Minibinder variants against a Staphylococcaceae glutaredoxin family protein

The starting design is a 94-residue minibinder that lays its third and fourth helices against a mostly helical face of a glutaredoxin family protein from Staphylococcaceae. Nothing here was measured in a lab, and every structure and effect is a computed prediction.

Target sequence: MRLKLLMRNNCKLCDDAMIQLKLALDGFEDVGYESINIDFDDTLQEKYMLRIPVIMHQDKVIQEGIIDFFTIHEYIDGYFTHLGE

Starting binder sequence: NSEIDKLQEEAADAVDDFDVEGVEAVLDELLAVVPDPLPSEIAEFERQKKKLLWILAFIKKKGFKSKEDKELLKQMVKLISEFLQDVIEAKANQ

Predicted structure:
């Protein structure tokens, strides 16, 4: 499972989102993330510049703007719980 | 600001102990250092404080208390302290 964090430099909400994401990932095996700086992609900047930070999984937005640990943690937990079904 | 630095260190120590009430008390002292904060600045501080306290209590209750989690929670304390330092600096430039 690999999450995406859409972000930019000099963004306090993005700094907080990174911490929330790392906290939510801790304790889960085979879960990673990648940061995508939207300022290096005109299409991403145009689409996401007013929405960052954005947490995504499989092209689905999980949360955007103000990111909280619990929402991301429950998403990860629910994903693995339903894999056994 | 050396008072903010001292209180940040005290909050980080309380995080190490998962002392939810201790962290709350020190964070309230941090806000008290800020002269004449705007309602919007107080609201943002309360949002960050509430988020930190919720995560701290959640991890404490769940029982896994990794070094990585402690360091990440301390980074949240640092972000709150940096926000308040930015508020103080902005007021000094008015």
């Amino acid at each position: 499972m690999r999450l995406k964090l859409l972000m930019r430099n000099n963004c306090k909400l993005c700094d907080d989102a990174m911490i929330q994401l790392k906290l939510a990932l801790d304790g889960f095996e085979d879960v990673g993330y990648e940061s995508i700086n939207i300022d290096f992609d005109d299409t991403l900047q145009e689409k996401y510049m007013l929405r960052i930070p954005v947490i995504m999984h499989q092209d689905k937005v999980i949360q955007e703007g103000i990111i909280d640990f619990f929402t991301i943690h429950e998403y990860i937990d629910g994903y693995f719980t339903h894999l056994g079904e | 600001n050396s008072e903010i630095d001292k209180l940040q260190e005290e909050a980080a120590d309380a995080v190490d102990d998962f002392d939810v009430e201790g962290v709350e008390a020190v964070l309230d002292e941090l806000l008290a250092v800020v002269p004449d904060p705007l309602p919007s600045e107080i609201a943002e501080f309360e949002r960050q404080k509430k988020k930190l306290l919720w995560i701290l209590a959640f991890i404490k209750k769940k029982g896994f208390k990794s070094k990585e989690d402690k360091e990440l929670l301390k980074q949240m304390v640092k972000l709150i302290s940096e926000f308040l330092q930015d508020v103080i600096e902005a007021k000094a430039n008015q």

On binder helix 3, Ile55 and Phe58 cover target Leu23, Phe69 and His73, Lys51 forms a salt bridge with target Asp16, and Arg47 rests on target Ile66. Binder Ser66, in the connecting loop, hydrogen bonds to target Asp26, and helix 4 runs along target Asp16, Ile19, Lys22, Leu23 and Asp26. Each mutant is made from and compared with the reference, the best design up to that point.

Leu79Ser replaces a helix 4 leucine that lies against target Asp16 and Ile19. Predicted binding is greatly reduced, and the starting design remains the reference. The mutant cannot be placed reliably on the target, so its contacts are unknown. Losing nonpolar cover over target Ile19 may be more than this particular version of the interface can absorb.

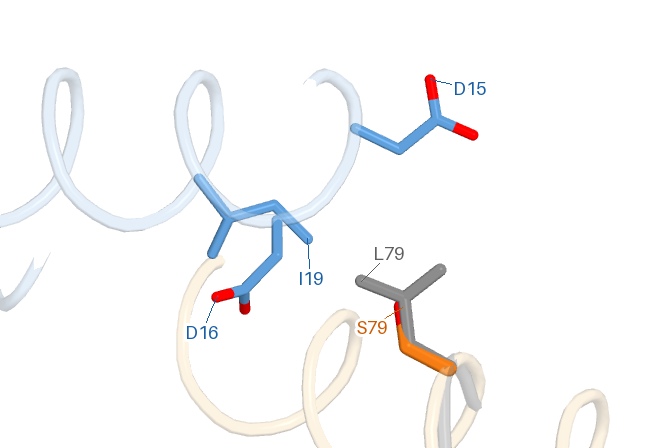
Leu79Ser is laid onto the earlier design's pose, with the old side chain in gray, the new one in orange, and target Asp15, Asp16 and Ile19 in blue. In every panel, a dashed line is a polar contact in that particular model; the text follows the consensus of the predictions, so the two can differ.

Ile59Lys changes a helix 3 residue that only grazes target Leu23. The mutation is expected to help, and it joins the reference. The lysine hydrogen bonds to the backbone of target Leu23 and lies against target Phe69, while binder Arg47 leaves target Ile66. A long side chain with a polar tip probably reaches partners that the shorter, branched isoleucine cannot.

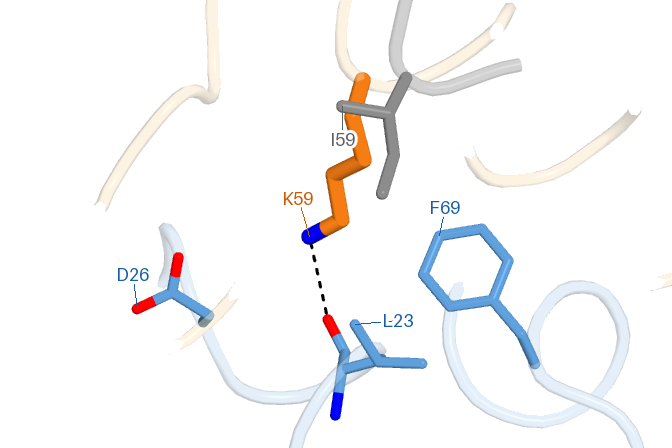
Ile59Lys is shown with target Leu23, Asp26 and Phe69.

Trp54Arg exchanges a helix 3 tryptophan that sits on target Phe69 and Phe70. The modelled interface improves greatly, and this mutant becomes the reference. The arginine touches only Phe70 of that pair, and binder Phe58 now reaches the same ring. One reading is that the bulky indole keeps Phe58 from settling onto the target's aromatic patch.

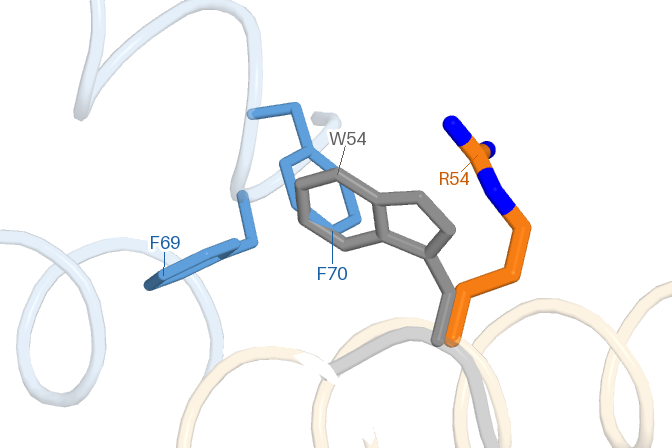
Trp54Arg is shown beside target Phe69 and Phe70.

Ile55Thr and Gln75Ile are made together. Binder Ile55 contacts target Leu23 and Phe69, and Gln75 on helix 4 contacts target Ile19. The pair is predicted to weaken binding sharply and is dropped. Ile75 still meets target Ile19, whereas Thr55 keeps target Phe69 but loses Leu23. A smaller, polar residue within the hydrophobic patch is a plausible cause, although neither mutation is tested alone.

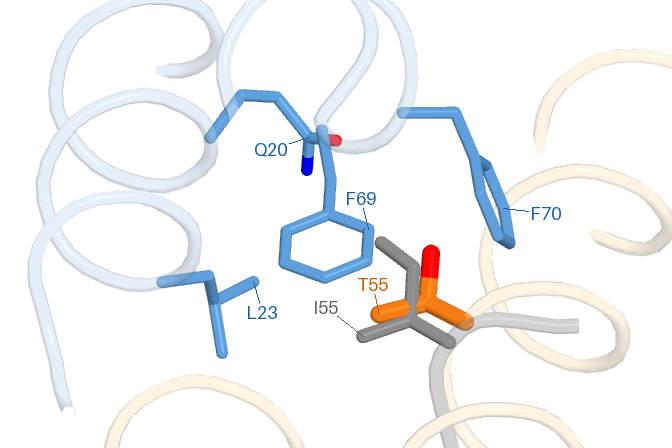
Ile55Thr is shown among target Gln20, Leu23, Phe69 and Phe70.

Phe58Gln replaces the helix 3 ring that meets target Phe69, Phe70 and His73. It is expected to hurt badly, so the reference stands. The glutamine stays on both phenylalanines but loses the histidine. Elsewhere, binder Lys59 and Phe64 gain contacts with target Asp26 and Gly27, respectively, while binder Lys51 loses its hydrogen bond to the target Ile67 backbone and binder Asp86 its salt bridge to target Lys12. An amide seems a poor substitute among these rings, and the scattered changes suggest that the binder shifts.

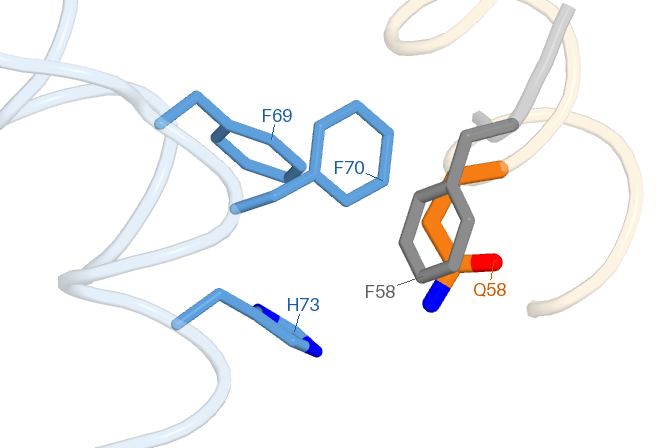
Phe58Gln is shown with target Phe69, Phe70 and His73.

Asp69Trp and Leu79Gln both alter helix 4. In the reference, binder Asp69 touches target Leu23 and the like-charged Asp26, and binder Leu79 touches target Asp16. Predicted binding is reduced, and neither mutation is kept. Trp69 contacts only target Asp26, and Gln79 just brushes target Asp16 and Ile19. Any relief of charge repulsion is apparently outweighed, perhaps by looser packing at one or both sites.

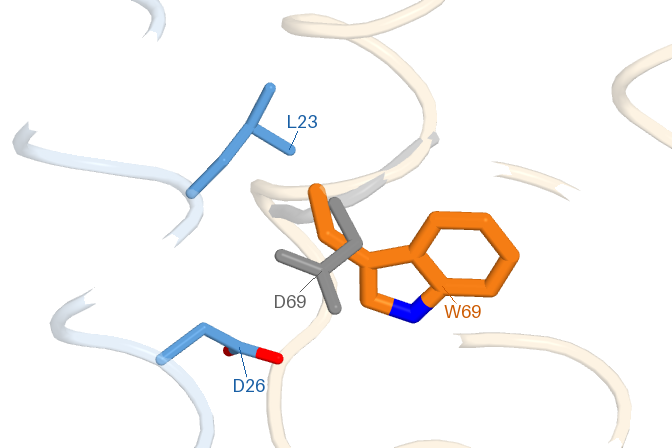
Asp69Trp is shown near target Leu23 and Asp26.

Leu73Glu puts an acid in place of a helix 4 leucine that rests on target Leu23. The modelled interface deteriorates severely, and the leucine stays. The glutamate hardly reaches target Leu23. It likely costs a hydrophobic contact while also placing a charge where water has limited access.

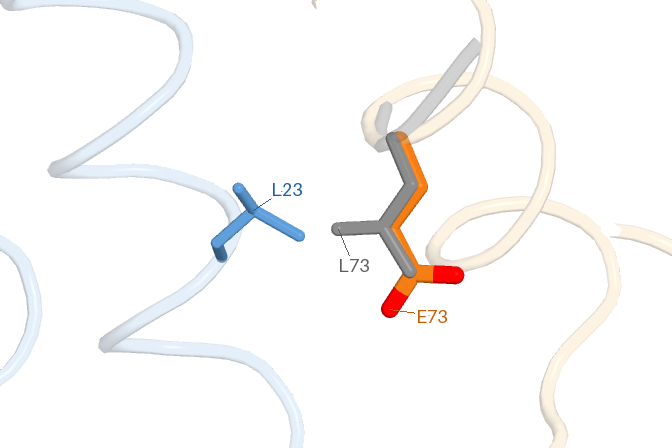
Leu73Glu is shown next to target Leu23.

Leu72Thr is combined with Leu79Tyr. Binder Leu72 sits among target Ile19, Lys22 and Leu23, and binder Leu79 lies on target Asp16. This mutant is expected to reduce affinity greatly and is set aside. Thr72 loses target Lys22, and Tyr79 contacts target Lys12 as well as Asp16. Binder Lys51 also loses its bond to the target Ile67 backbone, and binder Asp69 comes off target Leu23. Threonine may underfill its site or tyrosine may displace the helix, and the two effects cannot be separated.

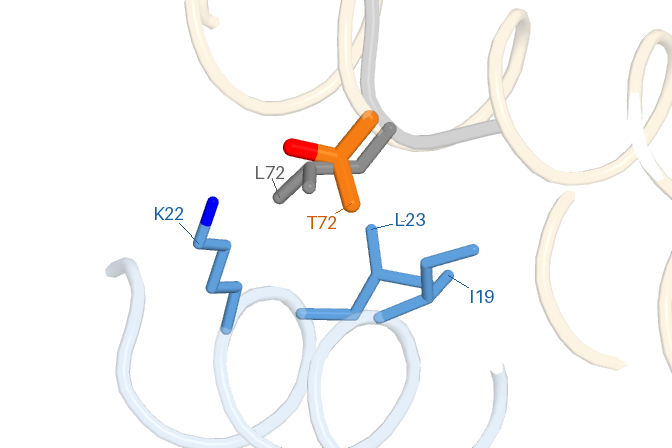
Leu72Thr is shown with target Ile19, Lys22 and Leu23.

Phe58Asn and Leu72Phe change one residue on each binding helix, the first facing target Phe69, Phe70 and His73 and the second facing target Ile19, Lys22 and Leu23. Predicted binding falls steeply, and the reference is retained. No dependable bound arrangement emerges from which to read contacts. Loss of the ring at binder position 58 would fit the Phe58Gln result, though crowding at position 72 could contribute.

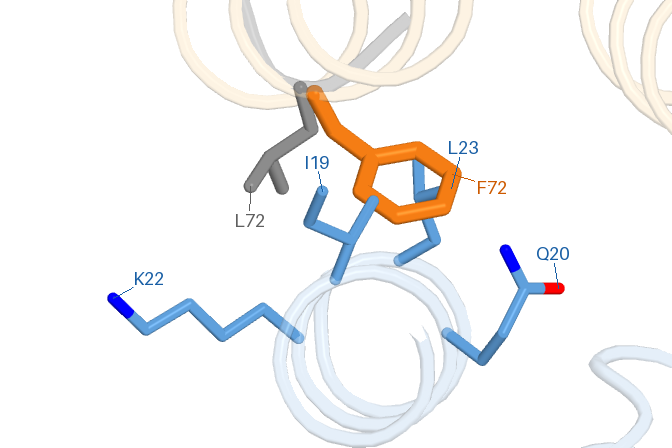
Leu72Phe is laid onto the earlier design's pose beside target Ile19, Gln20, Lys22 and Leu23.

Arg54Ala trims the binder arginine that lies on target Phe70. Predicted binding is essentially unchanged, and the reference keeps arginine. Alanine still touches target Phe70. Since a methyl group does about as well, the earlier gain at this position probably comes from removing tryptophan and owes little to arginine's charge or length.

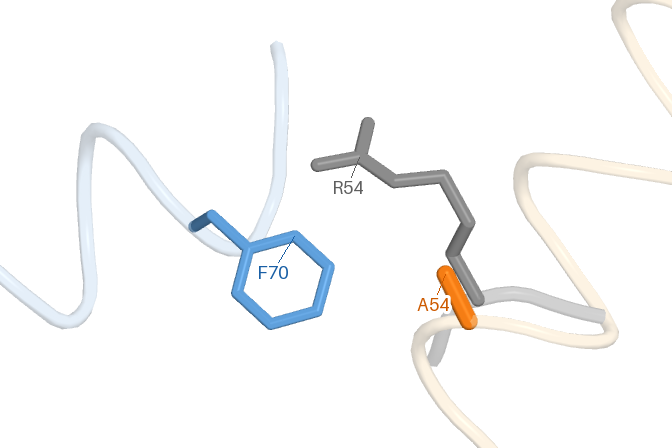
Arg54Ala is shown against target Phe70.

Lys51Gln neutralizes a binder residue that pairs with target Asp16, leans on target Gln20 and hydrogen bonds to the target Ile67 backbone. The modelled interface is about as good as before, and the mutation is not adopted. Glutamine gives up the salt bridge, keeps the other contacts and adds a hydrogen bond to target Gln20. The salt bridge thus appears replaceable by a neutral polar contact.

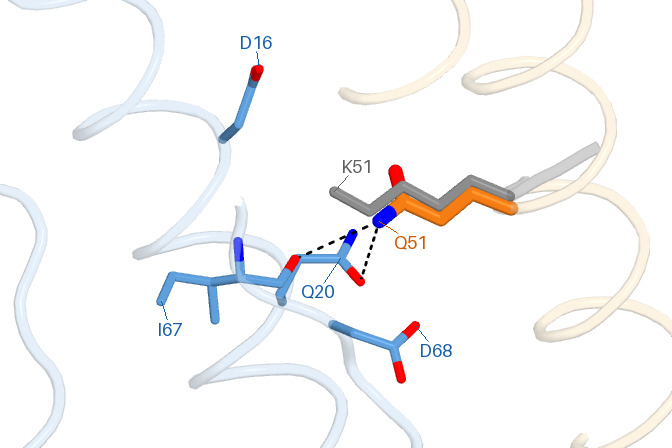
Lys51Gln is shown with target Asp16, Gln20, Ile67 and Asp68.

Lys51Ser puts a much shorter residue in place of the same lysine, with its links to target Asp16, Gln20 and Ile67. This is predicted to strengthen binding and is carried forward. Serine makes only a hydrogen bond to target Gln20. Meanwhile, binder Arg47 regains target Ile66, binder Leu79 picks up target Asp15, and binder Asp86 loses its salt bridge with target Lys12. Because glutamine also bonds to target Gln20 without a gain, serine's small size may be what lets the helices seat better.

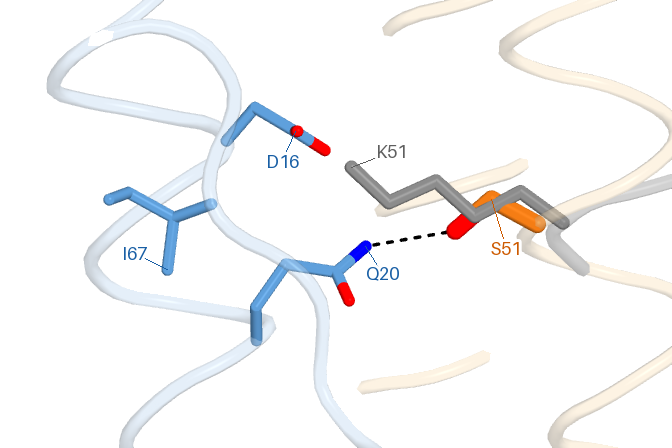
Lys51Ser is shown with target Asp16, Gln20 and Ile67.

Arg54Trp and Phe58Met alter neighbors on helix 3, where Arg54 touches target Phe70 and Phe58 touches target Phe69, Phe70 and His73. Together they are expected to hurt a great deal, and both are discarded. Tryptophan again covers both target phenylalanines, while methionine holds only target Phe69. Either could be responsible, since the single mutants disfavor both tryptophan at 54 and a replacement of the ring at 58.

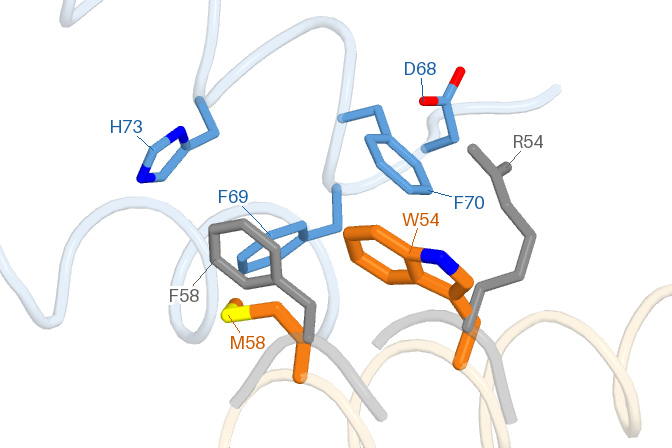
Phe58Met and Arg54Trp are shown with target Asp68, Phe69, Phe70 and His73.

Lys59Leu and Asp69Val make two charged binder residues nonpolar. Lys59 bonds to the backbone of target Leu23 and touches target Phe69, while Asp69 lies against target Leu23 and Asp26. Predicted binding stays about level, leaving the reference as it is. Leu59 only skims the lysine's partners, and Val69 contacts target Asp26. Binder Ile55 gains target Phe70, and binder Ser66 loses its hydrogen bond to target Asp26. Removing the repulsion between the two aspartates may offset the lost bonds.

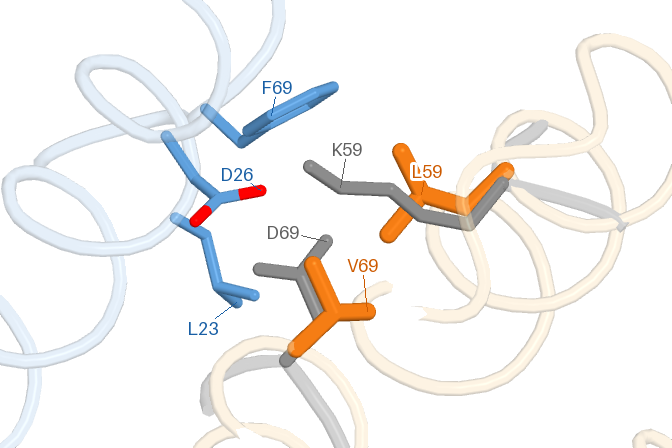
Asp69Val and Lys59Leu are shown with target Leu23, Asp26 and Phe69.

Gln75Val and Leu79Gly shrink two helix 4 residues, the first on target Ile19 and the second now on target Asp15, Asp16 and Ile19. The pair is expected to have little effect on affinity and is not kept. Valine retains target Ile19, glycine makes no lasting contact, and binder Lys59 gains packing against target Leu23. The contacts do not explain why glycine is tolerated when serine at 79 is so costly in the starting design. The improved reference may depend less on this site, or the valine may compensate.

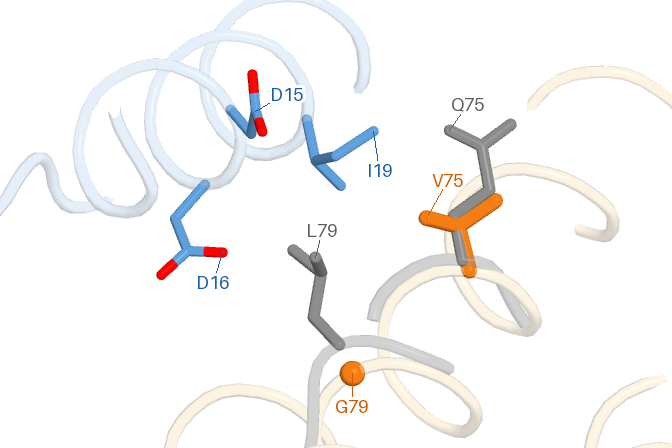
Leu79Gly and Gln75Val are shown with target Asp15, Asp16 and Ile19.

Phe64Gln and Glu68Tyr change a binder loop residue with no consistent target contact and a helix 4 glutamate close to the like-charged target Asp26. The modelled interface improves, and both mutations enter the reference. Gln64 lightly touches target Gly27, Tyr68 lies against target Asp26, and binder Lys59 adds packing with target Leu23. Trading charge repulsion for a ring contact is a reasonable explanation, but the loop mutation may share the credit.

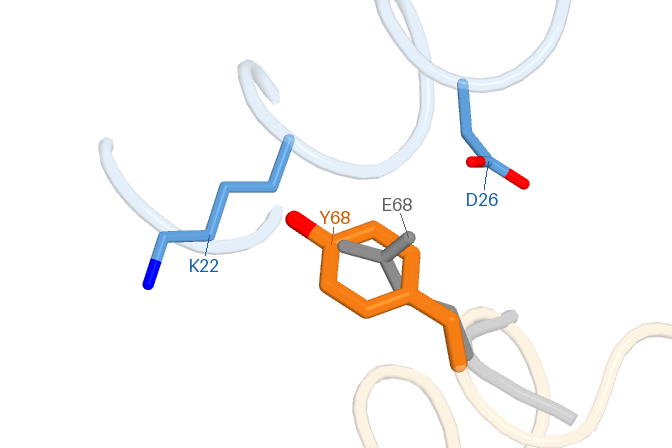
Glu68Tyr is shown near target Lys22 and Asp26.

Gln75Arg adds a positive charge where the binder glutamine rests on target Ile19. Predicted binding is about the same, so glutamine remains. Arginine preserves that contact but brings its charge near target Lys22. Its aliphatic stem probably supplies similar packing, and its flexible end may limit the cost of the repulsion.

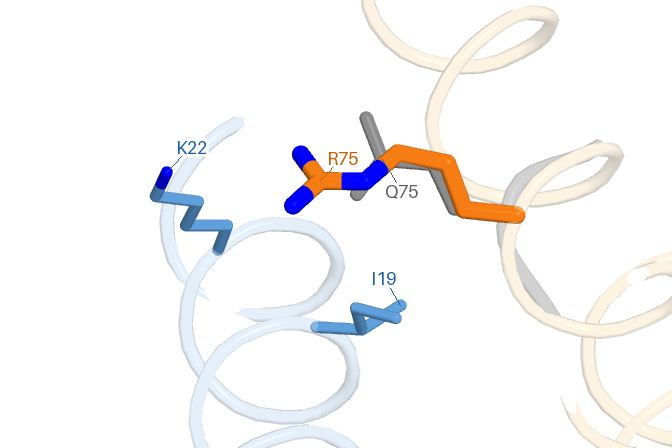
Gln75Arg is shown with target Ile19 and Lys22.

The best design overall carries Lys51Ser, Trp54Arg, Ile59Lys, Phe64Gln and Glu68Tyr. Its predicted binding is greatly improved over the start, and its interface, which also includes a salt bridge from binder Glu82 to target Lys12, is modelled with confidence.

Final binder sequence: NSEIDKLQEEAADAVDDFDVEGVEAVLDELLAVVPDPLPSEIAEFERQKKSLLRILAFKKKKGQKSKYDKELLKQMVKLISEFLQDVIEAKANQ

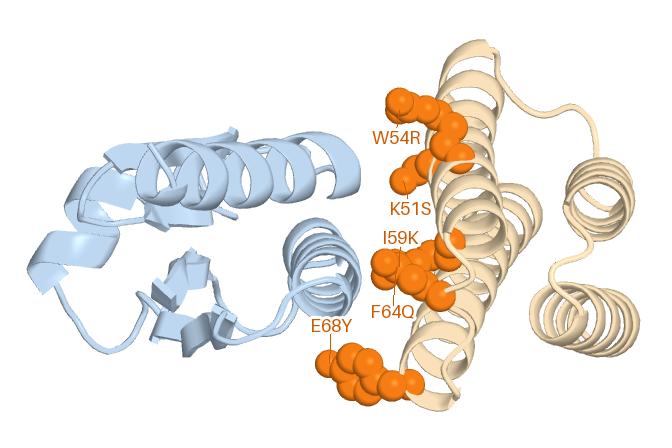
The final complex has the target in pale blue and the binder in pale orange, with side chains that differ from the start as orange spheres.

Against this target, the predictions favor a hydrophobic binder face over target Ile19, Leu23, Phe69, Phe70 and His73. The clearest preferences are an aromatic ring at binder position 58 and a nonpolar residue such as leucine at 73. Binder Ile55 and Leu72 appear to belong to the same core, though the evidence comes from double mutants. Polar or charged replacements at these four positions are best avoided.

Around that core, the predictions favor a small hydrogen-bonding residue at binder position 51 facing target Gln20, and arginine or alanine rather than tryptophan at 54. Lysine at 59, which reaches the target backbone, is preferred to isoleucine, although leucine is tolerated alongside Asp69Val. Near target Asp26 and Gly27, binder Gln64 and Tyr68 are favored as a pair, which suggests keeping acid away from position 68. Binder position 75 accepts varied side chains that maintain contact with target Ile19. Leucine is the safest choice at 79, where the predicted cost of replacement depends on the rest of the design.